# Side-chain swaps in a nanobody against a DUF2190 family protein

Target, a DUF2190 family protein: MAKNYAQDGKTIPLVNSGATDIQSGDPVVVGKLIAVAITDIPAGDTGDGFTEGVFLLPKVSADAVTAGAQVYLKDGKIQTDETDAVAAGIAWEDAPANTTVVEVKINV

Starting nanobody, numbered sequentially along the chain: QVQLQESGGGLVQAGGSLRLSCAASGNISSFIHMGWYRQAPGKEREFVAGIYRGGTDYADSVKGRFTISRDNAKNTVYLQMNSLKPEDTAVYYCAAIGRGRRTPYWGQGTQVTVSS

In silico complex, binder last:
Amino acid sequence: MAKNYAQDGKTIPLVNSGATDIQSGDPVVVGKLIAVAITDIPAGDTGDGFTEGVFLLPKVSADAVTAGAQVYLKDGKIQTDETDAVAAGIAWEDAPANTTVVEVKINV
Amino acid sequence: QVQLQESGGGLVQAGGSLRLSCAASGNISSFIHMGWYRQAPGKEREFVAGIYRGGTDYADSVKGRFTISRDNAKNTVYLQMNSLKPEDTAVYYCAAIGRGRRTPYWGQGTQVTVSS
Repeated sequence: MAKNYAQDGKTIPLVNSGATDIQSGDPVVVGKLIAVAITDIPAGDTGDGFTEGVFLLPKVSADAVTAGAQVYLKDGKIQTDETDAVAAGIAWEDAPANTTVVEVKINV
Repeated sequence: QVQLQESGGGLVQAGGSLRLSCAASGNISSFIHMGWYRQAPGKEREFVAGIYRGGTDYADSVKGRFTISRDNAKNTVYLQMNSLKPEDTAVYYCAAIGRGRRTPYWGQGTQVTVSS
């Protein structure tokens, strides 16, 4: 093992500096990556988030995505438009317009 | 299993208002999305409004006229429908999506009829 090995990088600390609670399963922006909160994280607390995996996340209803498409996170919702959004990963399923959730493999 | 019960539908004249309610048998904070769909005769079911932990989302056709809200204490989601138009006539369905299941739980539907 390299002497500078720290960890597998499968989780990241999430500091909730906002005014509202983060709940388990919520997508959270950490700079240029997203994490999915592992547990509830009350306002002012620190928890942990997954940096890998496939998660069912809210989606802009008007956006149609196909499996393998690059998707983005903005305002707690997955969208196809990258404008003012953070790359979330790859859609893991088709999610047509008029649907409101999509599976995403995050940070890929 | 989650059960959803809609109420508040009815007949109303154009320009009028209705408030739909959706009472859930489970804790509504456990859903990643709850919302309303509608289906007019001969048309596909279409998204109307949704509420998730990060906010709300509306179909373009109802923005500014409809408002979705929730009351966690009553385990209920509401759809306030203002400035109703004849084209809003449809059966309105409540839908909920759990954290590990992409298939919505559906209510039985409530009829909204807007006369001109």

All structures and binding outcomes here were computed, with no affinity measurements behind them.

## The CDR loops

The first mutant was R53Y/R99K/R101K/R102S. In CDR2, R53 had hydrogen-bonded to target Q23 and formed a salt bridge with target D26. In CDR3, R99 had hydrogen-bonded to target Q23 and S24, R101 had grazed target L56, and R102 had paired with target E93 and E103. Together, the swaps sharply decreased predicted affinity. No reliable binding arrangement emerged, perhaps because salt bridges were removed from both loops.

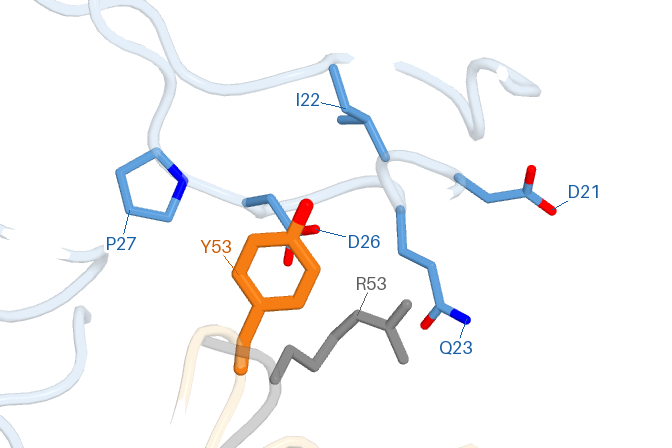
R53Y overlaid on the parent pose near target Q23 and D26, with the old side chain gray, the new one orange and target residues blue. Only one of the repeated predictions is pictured each time, with dashes for its possible hydrogen bonds; the text goes by what most predictions agree on, which may be fewer bonds.

H33T/Y52Q/I97M/R102Y also started from the original nanobody. H33 had hydrogen-bonded to target T100, I97 had rested against target V101, and R102 had paired with the target glutamates. Y52 had lain across target P58, G76 and K77, bonding to the backbone of target D75. The swaps made predicted binding much weaker. The pose was uncertain, and no single swap could be blamed.

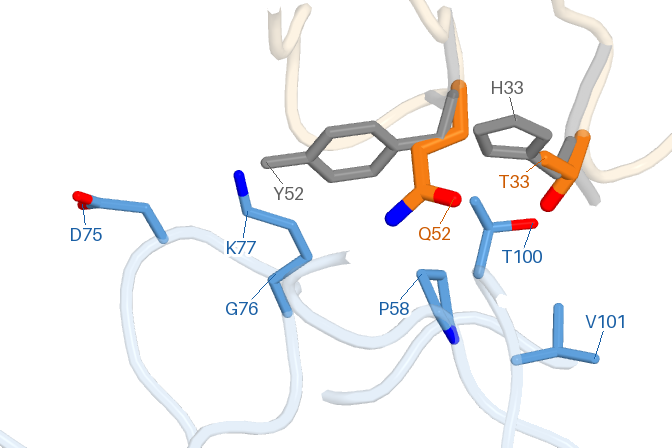
Y52Q and H33T overlaid on the parent pose near target P58, K77 and T100.

Y52F/G54R/I97L/R102M changed the same Y52, I97 and R102, along with G54, which had skimmed target D75. Predicted binding was severely impaired, and the nanobody found no dependable placement. Crowding at position 54 or the lost charge at 102 may have contributed.

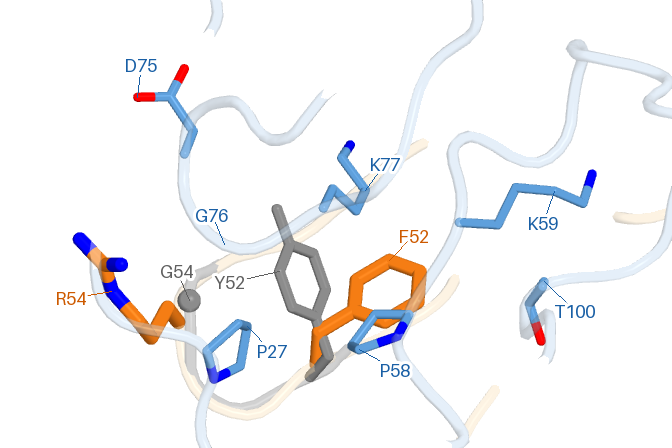
Y52F and G54R overlaid on the parent pose near target P58, D75 and K77.

R53S alone removed the arginine that had engaged target Q23 and D26. On this prediction, the swap would make binding much stronger, and the mutant became the parent sequence. S53 hydrogen-bonded to target D26. A short hydroxyl side chain may have satisfied that carboxylate without the cost of fitting and immobilizing a long, flexible arginine.

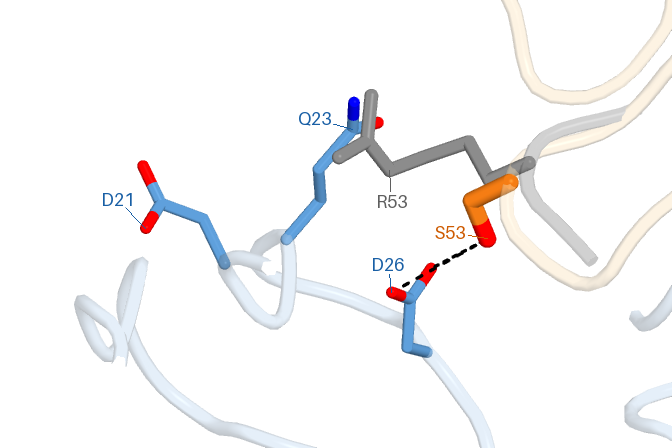
R53S beside target D21, Q23 and D26.

I97Q replaced the CDR3 isoleucine resting on target V101. The mutant looked like a far worse binder than the parent sequence in the model. Q97 still met target V101, and R99 gained a salt bridge to target D26, but binder D57 lost its bridge to target K77 and R102 left target L56. A polar amide was probably a poor partner for valine, which offers it no hydrogen bond from its side chain.

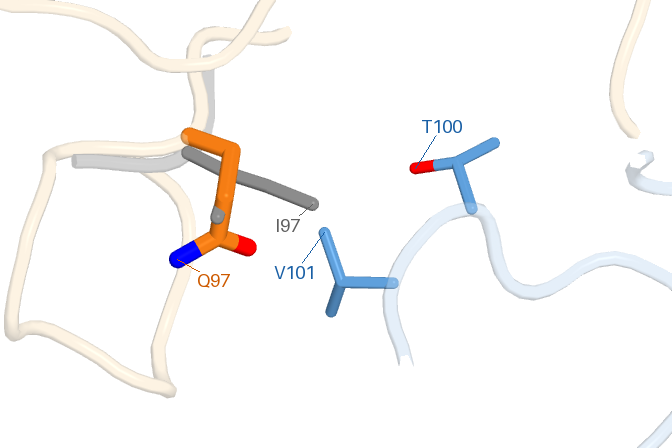
I97Q beside target T100 and V101.

## CDR2 and its neighboring loops

Y52F/P104Q removed the hydroxyl from Y52, which had bonded to the target D75 backbone, and replaced a CDR3 proline with no lasting target contact. The pair increased predicted affinity and was carried forward. F52 still covered target P58, G76 and K77, while Q104 made no stable contact. S53 now leaned on target Q23, and D57 traded its salt bridge with target K77 for packing. The ring appeared to suffice without its hydrogen bond, although either swap could have supplied the gain.

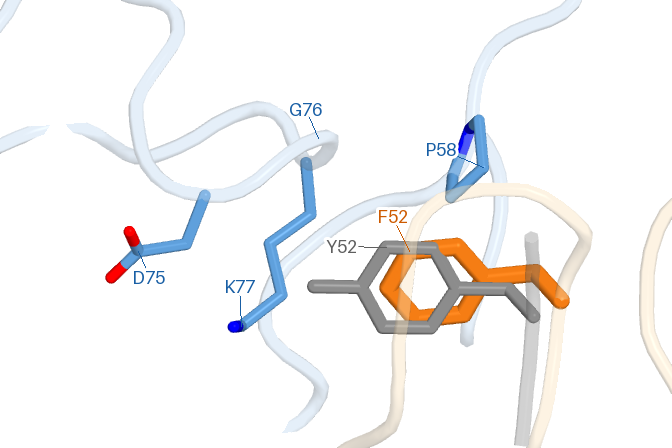
Y52F beside target P58, D75, G76 and K77.

F52R/D57Y replaced that ring and the aspartate that had hydrogen-bonded to target S61 and lain against target K77. The swaps made computed binding far weaker, leaving no trustworthy pose. Arginine may have been repelled by the target lysine, and tyrosine may have been too large to preserve the aspartate's bonds.

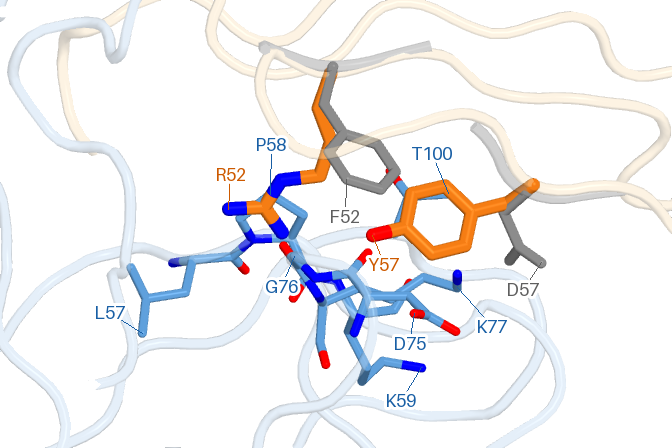
F52R and D57Y overlaid on the parent pose near target P58, K59 and K77.

I32W/H33S altered CDR1, where I32 had nestled among target L56, L57, P58 and V101, and H33 had bonded to target T100. Modelled binding was badly impaired, and the complex was poorly defined. Tryptophan could have overfilled the hydrophobic patch, while serine offered little surface to cover the threonine.

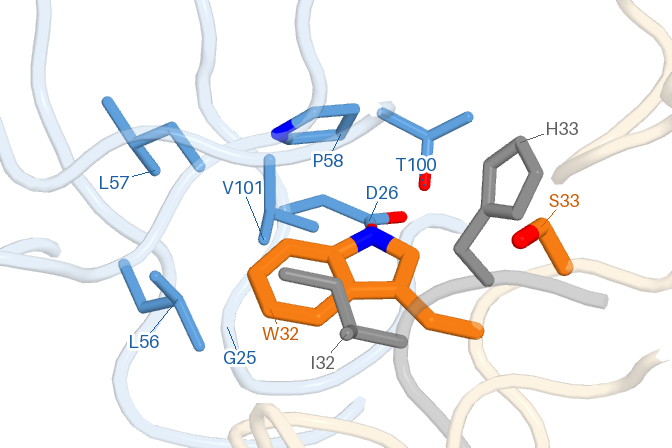
I32W and H33S overlaid on the parent pose near target L56, P58, T100 and V101.

F52L/D57N/G98F/R102Y changed F52 on target P58, D57 at target S61, G98 at the edge of target L56, and R102, paired with target E93. On this prediction, binding would be much weaker. With no credible pose, the lost ring at 52, lost charges and added bulk at 98 all remained possible causes.

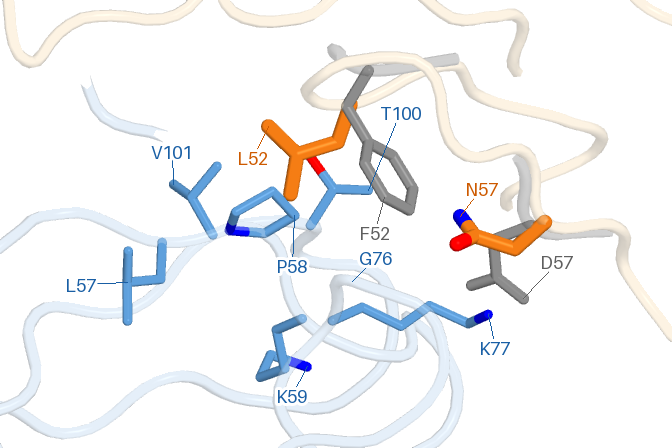
F52L and D57N overlaid on the parent pose near target P58, G76 and K77.

## CDR1 and CDR3

S29L/I32L/H33V/R102K changed S29, which had no regular target contact, I32 on the hydrophobic patch, H33 at target T100, and R102 at target E93. The mutant looked like a better binder in the model and became the parent sequence. L29 brushed target Q23, L32 kept the isoleucine's partners, and V33 lay against target P58 and T100. K102 retained the salt bridge while also resting on target L56 and V101. Broader nonpolar contact with the charge preserved plausibly helped, but no swap could be credited individually.

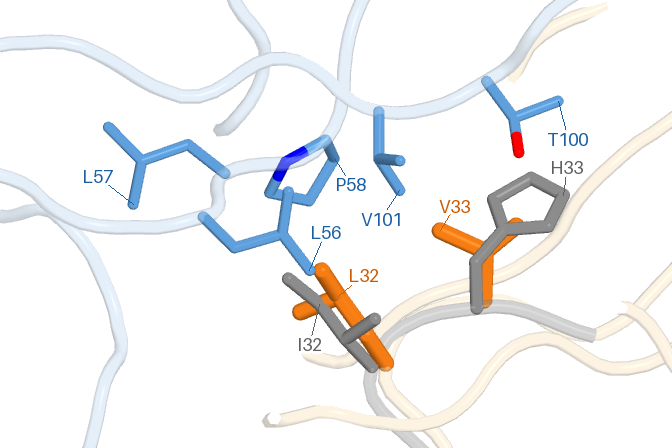
I32L and H33V beside target L56, L57, P58, T100 and V101.

## CDR2 and CDR3

T56D replaced a CDR2 threonine whose backbone had hydrogen-bonded to target K77. The swap left predicted affinity essentially unaltered and was not kept. D56 made the same backbone bond, which probably explained the indifference to the side chain.

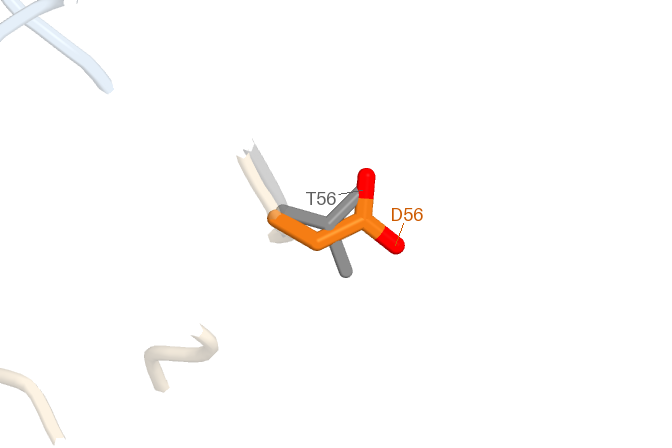
T56D, with no target residue close enough to be drawn.

F52L/R99Y replaced the ring over target P58, G76 and K77, and an arginine that now only skirted target S24 and L56. The pair made predicted binding much weaker. L52 kept the ring's partners, and Y99 met target S24 and G25 and hydrogen-bonded to target D26. However, L32 lost target V101 and S53 lost target Q23. Leucine may have covered the site less well, or tyrosine may have displaced neighboring loops.

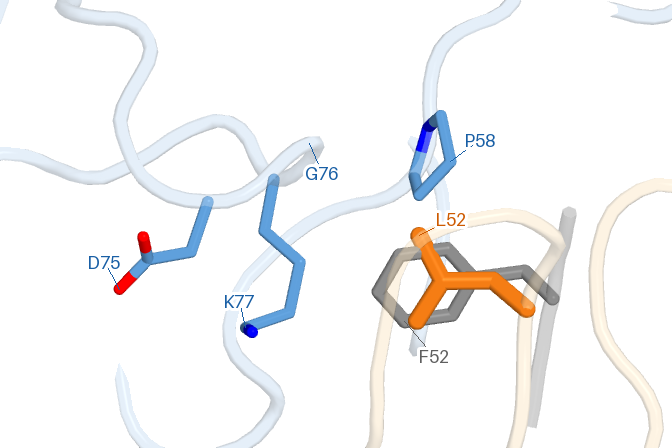
F52L beside target P58, D75, G76 and K77.

I97L/K102M changed both CDR3 residues touching target V101, including the lysine paired with target E93. Computed binding was heavily impaired. L97 still met target V101, but M102 made no lasting contact and V33 lost target P58, although D57 regained its salt bridge to target K77. Without a charge to tether it to the glutamate, methionine may have drifted from the nonpolar surface too. The altered branching at 97 could also have mattered.

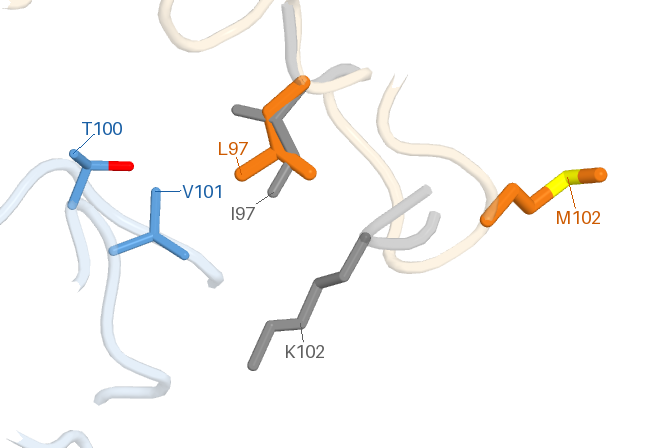
K102M and I97L near target T100 and V101, with the parent binder overlaid on the new pose.

G54S added a side chain where glycine had lightly touched target D75 and G76. On this prediction, binding would be about the same, so the parent sequence stayed. S54 lay against target G76 and bonded to its backbone, but F52 lost that residue and framework F47 lost its packing against target N98. The gains and losses apparently canceled.

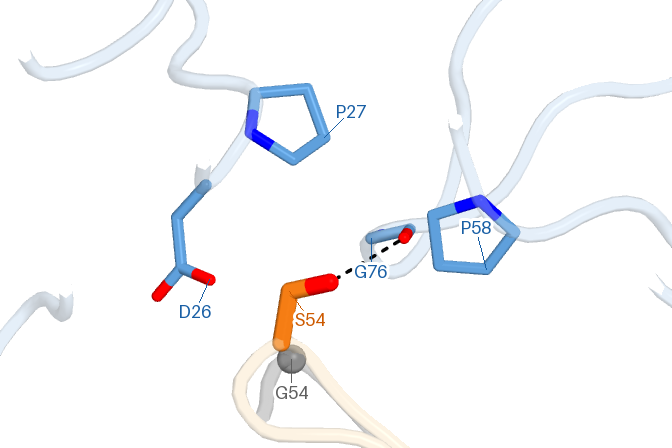
G54S beside target D26, P27, P58 and G76.

S53V/G54N replaced that same glycine and the serine that had touched target Q23 and bonded to target D26. The mutant looked like a much poorer binder in the model. V53 kept only target Q23, and N54 grazed target D26 and D75. F52 lost target G76 and D57 lost target K77, while R99 gained a salt bridge to target D26. Valine probably left the carboxylate without a useful hydroxyl partner, though asparagine may also have disturbed the turn.

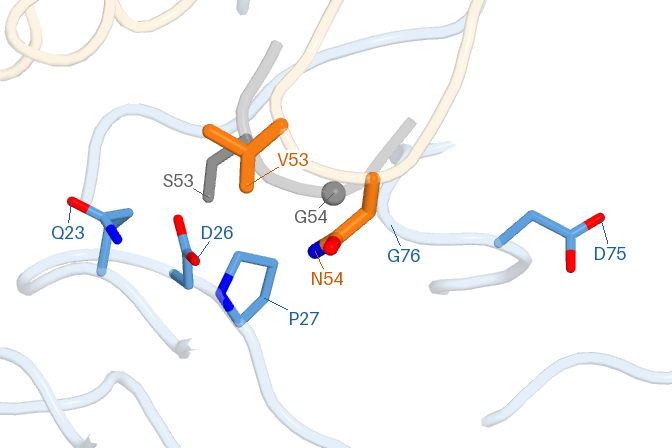
S53V and G54N beside target Q23, D26, D75 and G76.

## The rim near target Q23 and S24

R99L removed the arginine lying loosely beside target S24 and L56. The swap did not appreciably alter predicted affinity and was not retained. L99 made no persistent contact, and L32 lost target L57. The arginine seemed dispensable, suggesting that its removal alone had not caused the drop with F52L/R99Y.

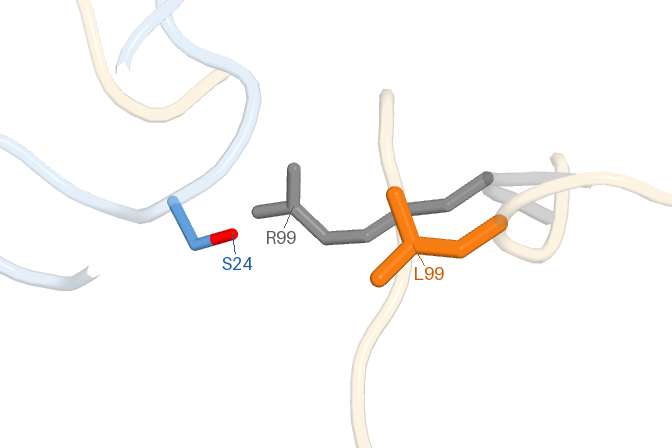
R99L near target S24.

L29N replaced the leucine brushing target Q23. It made predicted binding much the same, and the parent sequence was kept. N29 touched the glutamine just as lightly, implying that hydrophobicity here had contributed little to the earlier gain.

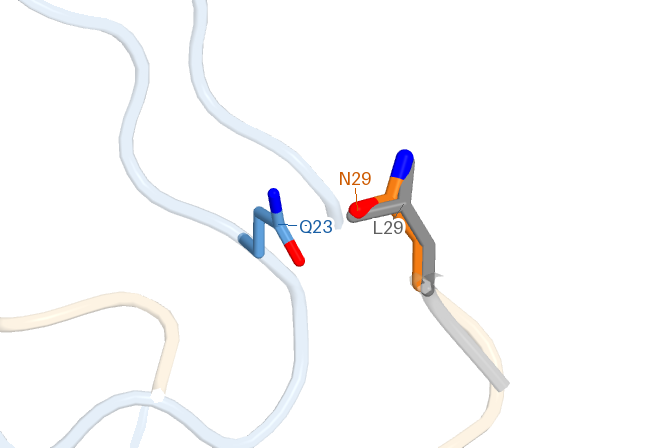
L29N near target Q23.

## What the target favors

The best design carried S29L/I32L/H33V/Y52F/R53S/R102K/P104Q. It had a confidently modelled interface and was predicted to bind far better than the starting nanobody.

Final sequence: QVQLQESGGGLVQAGGSLRLSCAASGNILSFLVMGWYRQAPGKEREFVAGIFSGGTDYADSVKGRFTISRDNAKNTVYLQMNSLKPEDTAVYYCAAIGRGRKTQYWGQGTQVTVSS

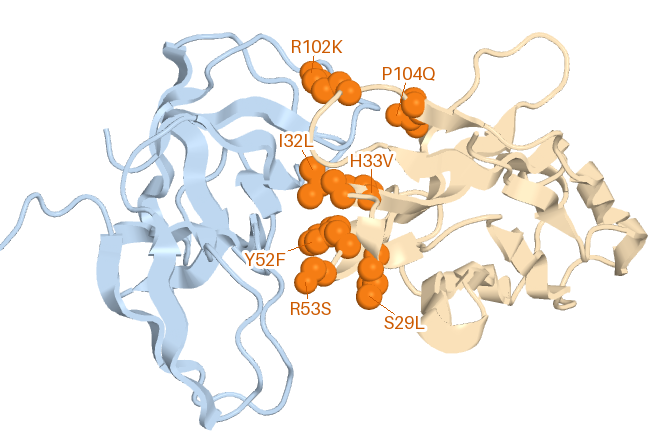
The final complex, with the target pale blue, the binder pale orange and side chains that differ from the start as orange spheres.

The predictions favored moderately sized aliphatic side chains, L32, V33 and I97, over the patch formed by target L56, L57, P58, T100 and V101. They also favored a ring at binder position 52 across target P58, G76 and K77, although several of these preferences rested on combined swaps.

Around that core, the model preferred a small hydrogen-bond donor at 53 for target D26, the clearest isolated gain, and a long cationic side chain at 102 for target E93. D57 held target S61, while framework Y37, R45 and F47 bonded to target N98. Those framework positions were never varied. Positions 29, 54, 56 and 99 each tolerated a single swap without predicted benefit.

The predictions argued against glutamine at 97 and, less directly, against tryptophan at 32, losing the ring at 52, valine at 53 or a neutral residue at 102. New hydrogen bonds and salt bridges did not guarantee better predicted binding, especially when existing packing was lost.